Interviewer: The target is an ABC transporter domain-containing protein, with this sequence: MSVLAAEHLHLTFPKQIVPVLQDINLKIAEGSLTVILGESGCGKTTLLNILAGFQAPSLGRITLDHEVVTAPDARRAVVFQDHALLPWLNVSENIGFALQLKGLKAQEIQQQVDAILKIVGLSHVAQANIWELSGGMKQRVGIARALISHAAFILLDEPFAALDAFTRETMQQLVLDLWIEQNKSFFLITHEIEEALLLSNQLVLMTARPGKIVETLKLDFADRYNQGESIRAIKSDPKFIQLREQLFERLRVQKQAGHEVAV

The starting nanobody, numbered sequentially along its chain, is: DVQLVESGGGLVQAGGSLGLSCAASGTLYEENFMGWYRQAPGKQREMVATSKTDSSTYYADSAKGRFTISRDNAKNTVYLQMNSLKPEDTAVYYCNYYAIFPSGQFMGYWGQGTQVTVSS

This is the structural model for those sequences.
Amino acid sequence: MSVLAAEHLHLTFPKQIVPVLQDINLKIAEGSLTVILGESGCGKTTLLNILAGFQAPSLGRITLDHEVVTAPDARRAVVFQDHALLPWLNVSENIGFALQLKGLKAQEIQQQVDAILKIVGLSHVAQANIWELSGGMKQRVGIARALISHAAFILLDEPFAALDAFTRETMQQLVLDLWIEQNKSFFLITHEIEEALLLSNQLVLMTARPGKIVETLKLDFADRYNQGESIRAIKSDPKFIQLREQLFERLRVQKQAGHEVAV
Amino acid sequence: DVQLVESGGGLVQAGGSLGLSCAASGTLYEENFMGWYRQAPGKQREMVATSKTDSSTYYADSAKGRFTISRDNAKNTVYLQMNSLKPEDTAVYYCNYYAIFPSGQFMGYWGQGTQVTVSS
């Protein structure tokens, strides 16, 4: 079973005393939903970049299937907050770009792109230009591009932060549906508490300055969705509400403590 | 990290020509796009032209026939030759570098921009 792991990760930028990340240990198992929850500036994006191979840690290592990895590769795909779509390419061309780089024939690329478009609900805009898309549609294109790469691990950097509440919920449901159907590992960073509760079976809480893991929670809300429970029913459950309020209070106290000791 | 240094902007009369260049340095990637975007006051940033490491080129409709992009991979430098300039070409022109990763994902880097002003 594939595992992406961080082992004793530290990151301190040159000429800085306070580390960005301090002794991060984390395992992302195959088929898992892992979410990092923490305040802005706690090192969530830095951790994602190290897991993706975009940035080297100061100390420690990243392993994939128990082998050390130091660079990006095809087993890990990132969905960025800023989409990173190519504006000179249409929707289908953006999604199929990785296959074009591999030299697949046009017919084979089109078949795979068409299949992925159906999965993400974008068949009706296959030939559209990127600037014609809503923010939610652009995110669906980014996710589709990650899916067509056949990466085992999909890393999402605050993927829904810029979306309105209704669109955000629709996209969260898409992630759950993909997790169920694609048997992939999802790793997501967010500061939105309900998103973190809904989209995780492993919820990791981080503090800032330095970025540290302070707690890891095992949750079953995503499993309940997989078993047929609606998102509305899950969010209305007293257990969900109690956890949301507890996490809200912990983040509020954490933010206040940061302001008091920030010198 | 990729650093981008633009040069070549300035003031030019309508119908004139101007050449821009952008050199990339730092941690560079074997496969990339380098190109030019522009942003006029009060408008959104838009693509002008881009070139892939294999020298494939892509142009916005507003640039076709008037602008030519080229690159020197040995110097990690991209050039934009702008001919038959119009006042509506007035904008800040930004160099862009898109790193291409094995999974088909991209990471973008931007220069500080250079002003191009076309007087009527």

Designer: All the structures and binding effects here come from computation, not measurement.

Interviewer: Does the nanobody with F33L and T50P show enhanced affinity over the starting design?

Designer: No, predicted affinity is diminished. L33 in CDR1 still meets the target's L86, W88 and F97, and P50 in CDR2 still meets W88. Elsewhere, the binder's Y98 gains W88, but M47 loses target P87 and I100 loses target F97. Either swap might unsettle this hydrophobic patch.

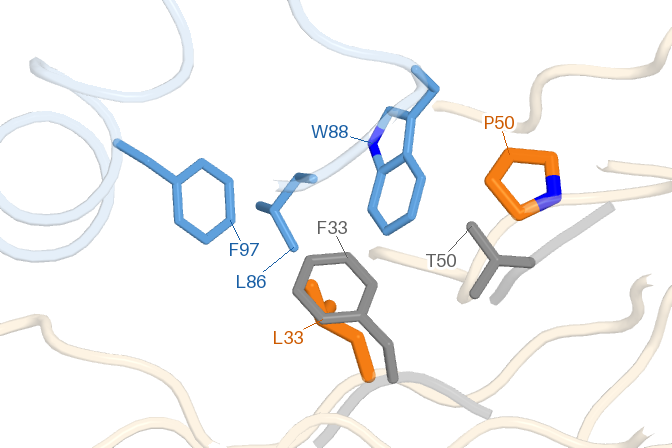
F33L and T50P near target L86, W88 and F97, with old side chains gray, new ones orange and target residues blue. The close-ups each come from a single predicted structure, whose polar contacts are dashed; only those that persist from model to model count as bonds in the text.

Interviewer: Rank F33I with S103F against the current lead, still the starting design.

Designer: The lead is predicted to bind far more strongly. The binder's F33 lies against target L86, W88 and F97, and S103 in CDR3 against A77. The mutant has no reliable placement, so contacts can't explain the loss.

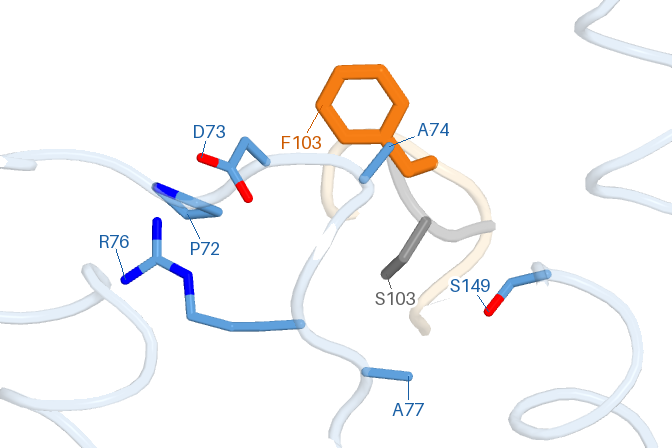
S103F near target D73, A74, R76 and A77.

Interviewer: Characterise the outcome of Y58L with Y98T.

Designer: Impaired binding, as modelled. L58 in CDR2 keeps the tyrosine's contact with target W88. In CDR3, though, Y98 rests on target L86, which the short, polar T98 hardly reaches. The binder's M47 also loses P87. Reduced hydrophobic cover is a plausible cause.

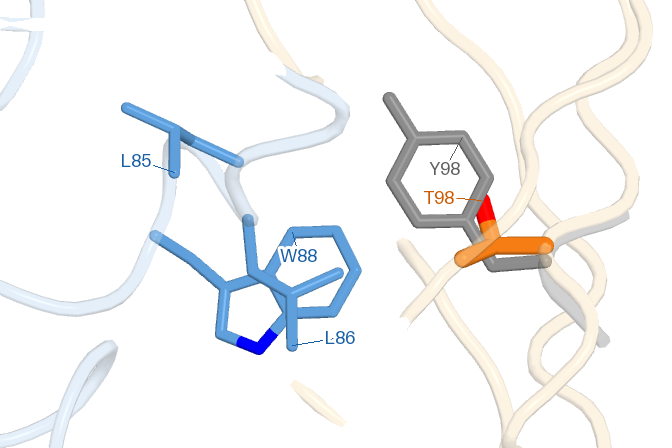
Y98T near target L85, L86 and W88.

Interviewer: Suppose I introduce Y58T and Q105L. What happens to binding?

Designer: Predicted binding decreases sharply. In the lead, Y58 covers target W88, and Q105 in CDR3 touches A77. The mutant yields no trustworthy complex, so I can't say what replaces those contacts.

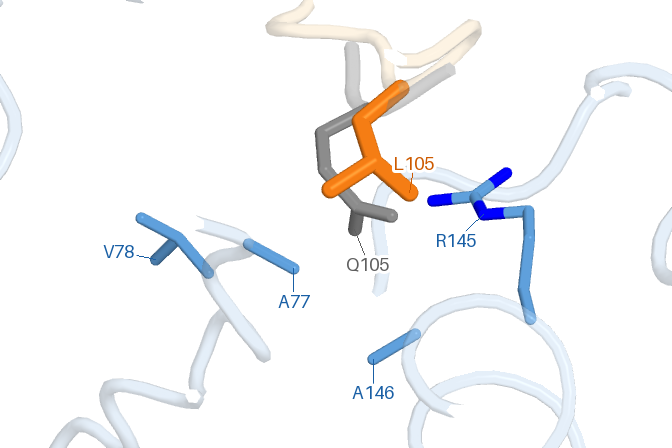
Q105L near target A77, V78 and R145.

Interviewer: What would you anticipate from S103D with G104I?

Designer: A decline in predicted binding. Residue 103 moves from target A77 to A74, and I104 settles on target A98, which the glycine only grazes. The binder's Q105 gains a hydrogen bond to the R76 backbone, but I100 loses F97. Aspartate may be unwelcome near the target's acidic D73, or CDR3 may need its flexible glycine.

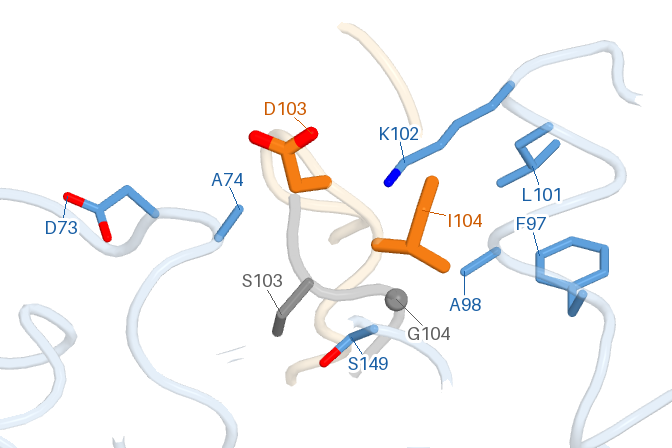
S103D and G104I near target D73, A74, F97 and A98.

Interviewer: Does S103N with G108F bind more tightly or more loosely than the current lead?

Designer: More tightly, by prediction. N103 trades serine's contact with target A77 for D73 and A74, and hydrogen bonds to the backbone of D73 and R76, a job that suits a neutral amide. Further along CDR3, G108 has no lasting contact, whereas F108 reaches target D82 and A84. Either could help, and both carry forward in the new lead.

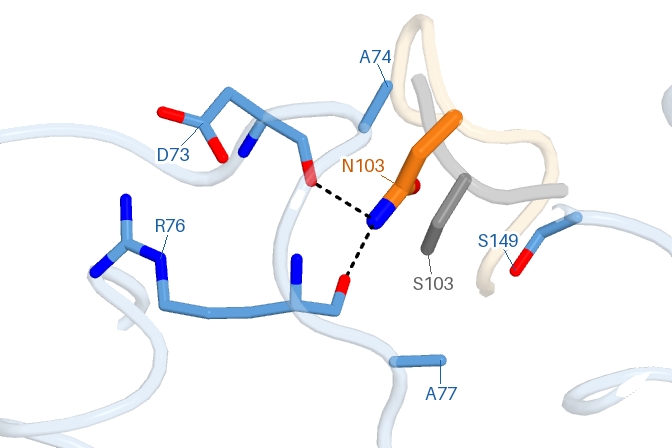
S103N near target D73, A74 and R76.

Interviewer: Do Y98F and F101D enhance affinity over that lead?

Designer: No, computed affinity is greatly diminished. F98 retains the tyrosine's contacts with target L86 and W88. But CDR3's F101 lies on target F54 and P72, while D101 merely brushes P72 and D73. The binder shifts, making some new contacts, but its Y37 loses P87 and N103 loses D73. I suspect the cost is replacing a hydrophobic group with a charge.

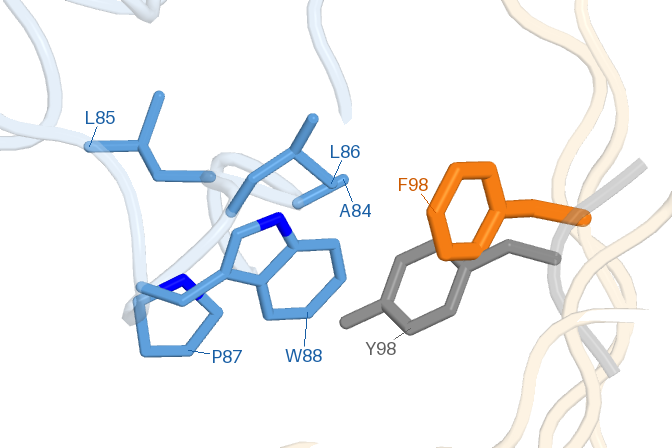
Y98F near target L86, P87 and W88.

Interviewer: Which binds more strongly, Y58L with F106V or the current lead?

Designer: The lead, by a wide predicted margin. CDR3's F106 spans target L86, F97 and R145, but V106 reaches only F97. L58 stays on W88, while the framework's Y37 loses P87. Valine may fill the site poorly, though Y58L could share the blame.

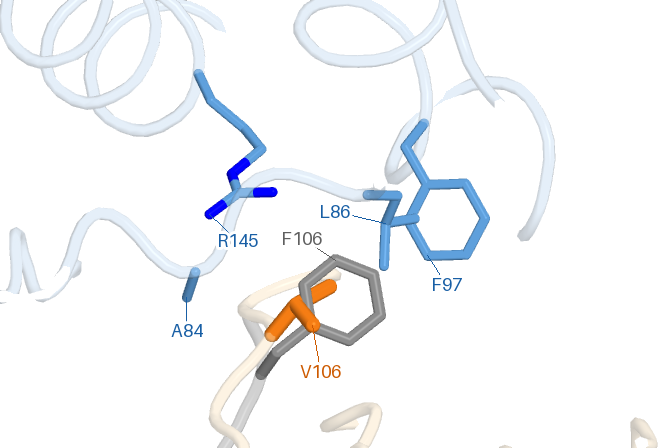
F106V near target L86, F97 and R145.

Interviewer: How would you characterise Y58V with F106Y?

Designer: Binding is predicted to be impaired. V58 still touches target W88. Y106 hydrogen bonds to R145 and meets A84, but gives up L86 and F97. The binder's Y37 loses P87, and N103 loses its bond to R76. The new polar contact may not repay the lost hydrophobic ones.

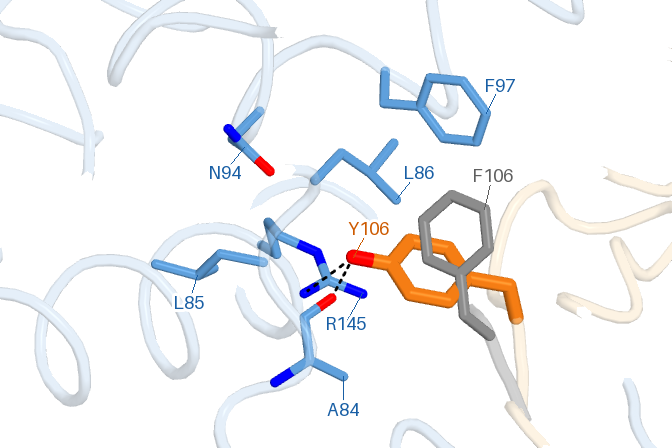
F106Y near target A84, L86, F97 and R145.

Interviewer: If I introduce F33I and N103K, what happens?

Designer: Expected binding drops steeply. The swaps remove the ring against target L86, W88 and F97, and the amide bonded to D73 and R76. No dependable binding arrangement emerges. That also happens with the earlier F33I mutant, which casts suspicion on isoleucine without isolating it.

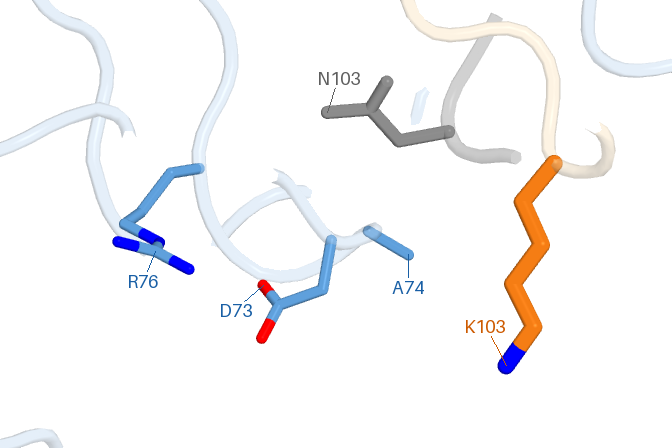
N103K near target D73, A74 and R76.

Interviewer: What do you anticipate for F33Y with Y98I?

Designer: A predicted improvement, so both swaps join the current lead. Y33 stays on target W88, though it leaves L86 and F97 in this model. I98 keeps L86 and W88, and the binder's F108 moves from D82 onto L86. Perhaps the compact isoleucine makes room for that ring, but the contacts don't fully explain the gain.

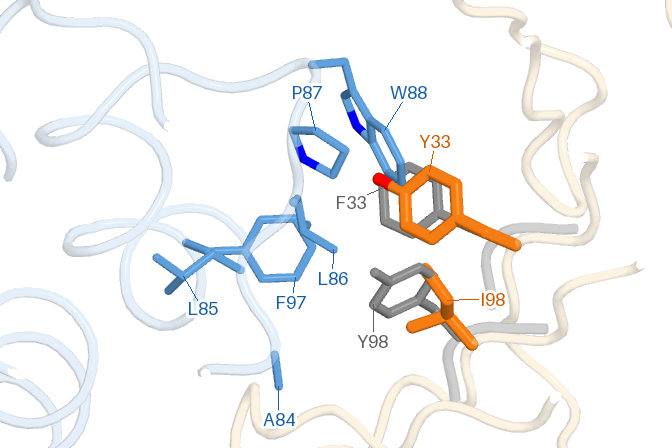
Y98I and F33Y near target L86, W88 and F97.

Interviewer: Is binding tighter or looser with F106M and F108L?

Designer: Much looser, the model says. M106 holds target L86 and F97 but loses R145. L108 holds A84 but loses L86. Both side chains remain hydrophobic, so shape and reach may be what is missing.

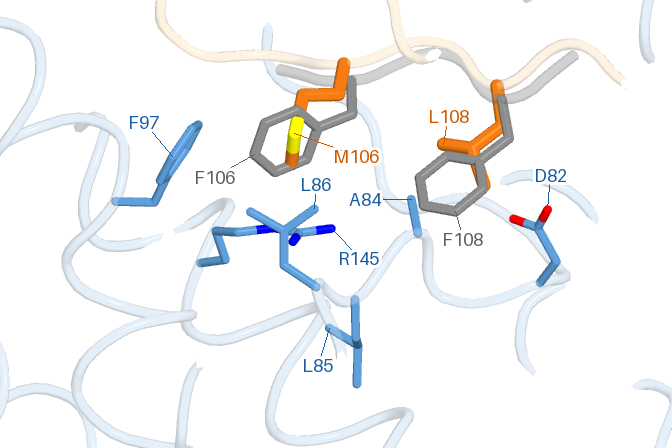
F106M and F108L near target A84, L86, F97 and R145.

Interviewer: Does Q105L with F106P enhance affinity?

Designer: No, predicted affinity is comparable, and the lead stays. L105 keeps target A77 and adds R145, but lacks Q105's hydrogen bond to the V78 backbone. P106 keeps L86 and R145 while losing F97. Gains and losses may cancel, and position 106 apparently can do without an aromatic ring.

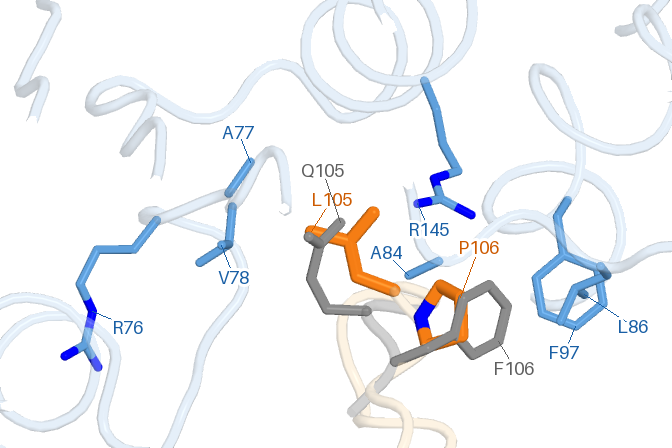
F106P and Q105L near target A77, V78, L86 and R145.

Interviewer: Rank F101W with F106M against the current lead.

Designer: They look equivalent in the predictions, so neither swap is kept. W101 covers target F54 and P72 as phenylalanine does. M106 again loses R145, and the binder's N103 loses its bond to R76. Since methionine is tolerated here, F108L looks the likelier cause of the earlier large drop, unless tryptophan is compensating.

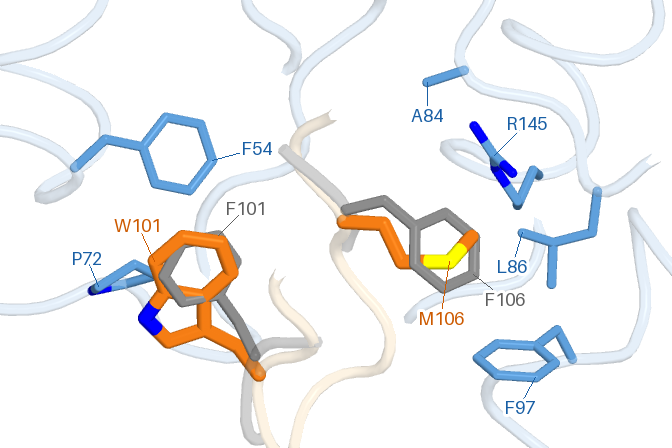
F106M and F101W near target F54, P72, L86 and F97.

Interviewer: Characterise N103L with F106R.

Designer: Impaired binding is the prediction. L103 touches target D73 and A74 but loses asparagine's hydrogen bonds. R106 bonds to N94 and the A84 backbone, yet leaves F97 and brings a positive charge close to the target's R145. The binder's Q105 also abandons A77 and V78 for F54. Repulsion and lost backbone bonds could both contribute.

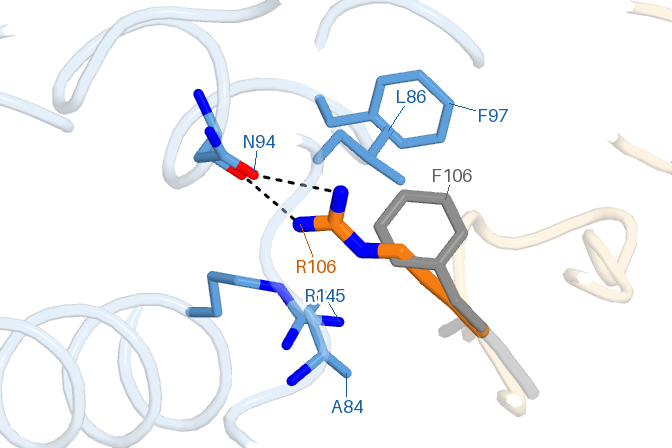
F106R near target A84, N94, F97 and R145.

Interviewer: Say I introduce F101L and F106P. What happens to binding?

Designer: Predicted binding increases, making this the current lead. The binder's L101 keeps target F54 and lets go of P72, which the neighbouring P102 picks up. P106 touches L86, F97 and R145, just as phenylalanine does, while N103 loses D73. Contacts alone don't account for the gain. Proline might brace CDR3, but it brings no net benefit alongside Q105L, so its partner seems to matter.

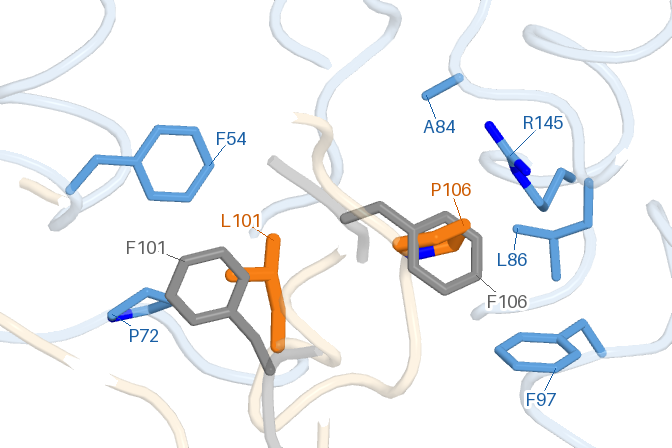
F106P and F101L near target F54, P72, L86, F97 and R145.

Interviewer: What would you anticipate from P102S with M107L?

Designer: Essentially no predicted change, so the lead stands. S102 replaces proline's packing on target P72 with a hydrogen bond to its backbone. L107 sits against F54 and F80 as methionine does, suggesting that either hydrophobic side chain serves. The binder's N103 regains D73 but loses A74, and Q105 adds packing on V78.

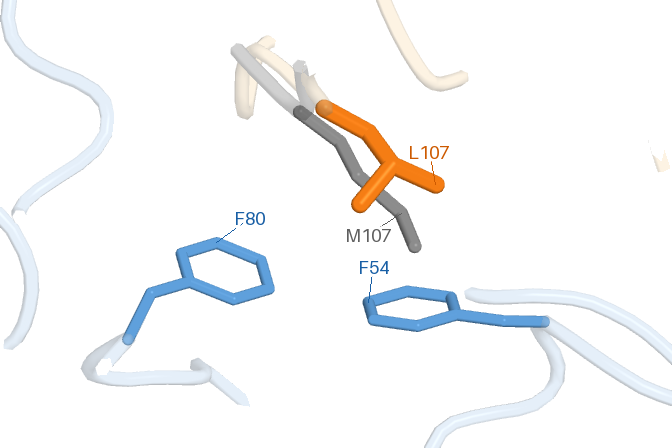
M107L near target F54 and F80.

Interviewer: Which design comes out best overall?

Designer: The one carrying F33Y, Y98I, F101L, S103N, F106P and G108F. It is predicted to bind far better than the start, with a confidently modelled interface. Its sequence is: DVQLVESGGGLVQAGGSLGLSCAASGTLYEENYMGWYRQAPGKQREMVATSKTDSSTYYADSAKGRFTISRDNAKNTVYLQMNSLKPEDTAVYYCNYIAILPNGQPMFYWGQGTQVTVSS

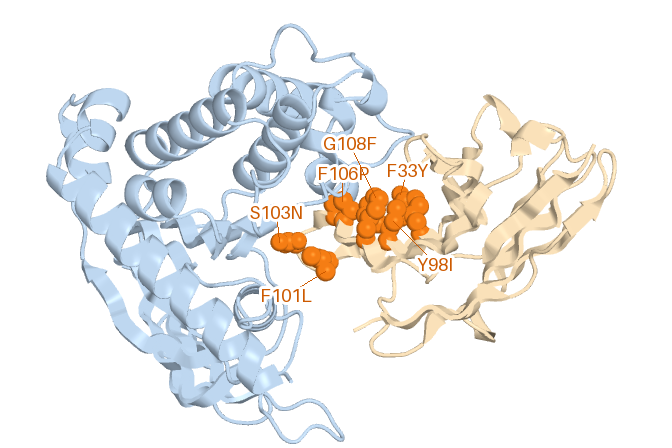
The whole final complex, with the target pale blue, the binder pale orange and side chains that differ from the start as orange spheres.

Interviewer: What does this target want from a binder?

Designer: The predictions favor broad hydrophobic cover of the target's L86, P87, W88 and F97, supplied by the binder's Y33, Y37, M47, T50, Y58, I98 and I100. They favor aromatics at 33 and 58, since every mutant giving one up fares worse, and a sizeable hydrophobic side chain at 98.

Further along CDR3, they favor hydrophobic residues at 101 and 107 against target F54, with 107 also covering F80, and phenylalanine at 108 over A84 and L86. Position 106 suits a nonpolar residue lying between target L86, F97 and R145, with proline in the best design. The neutral amides N103 and Q105 bond to the target backbone at R76 and V78, though 105 appears more forgiving.

The predictions argue against charges at binder positions 101, 103 and 106, isoleucine at 33, threonine at 98, valine or tyrosine at 106, and leucine at 108. Every swap comes paired with another, so these preferences for single positions remain inferences.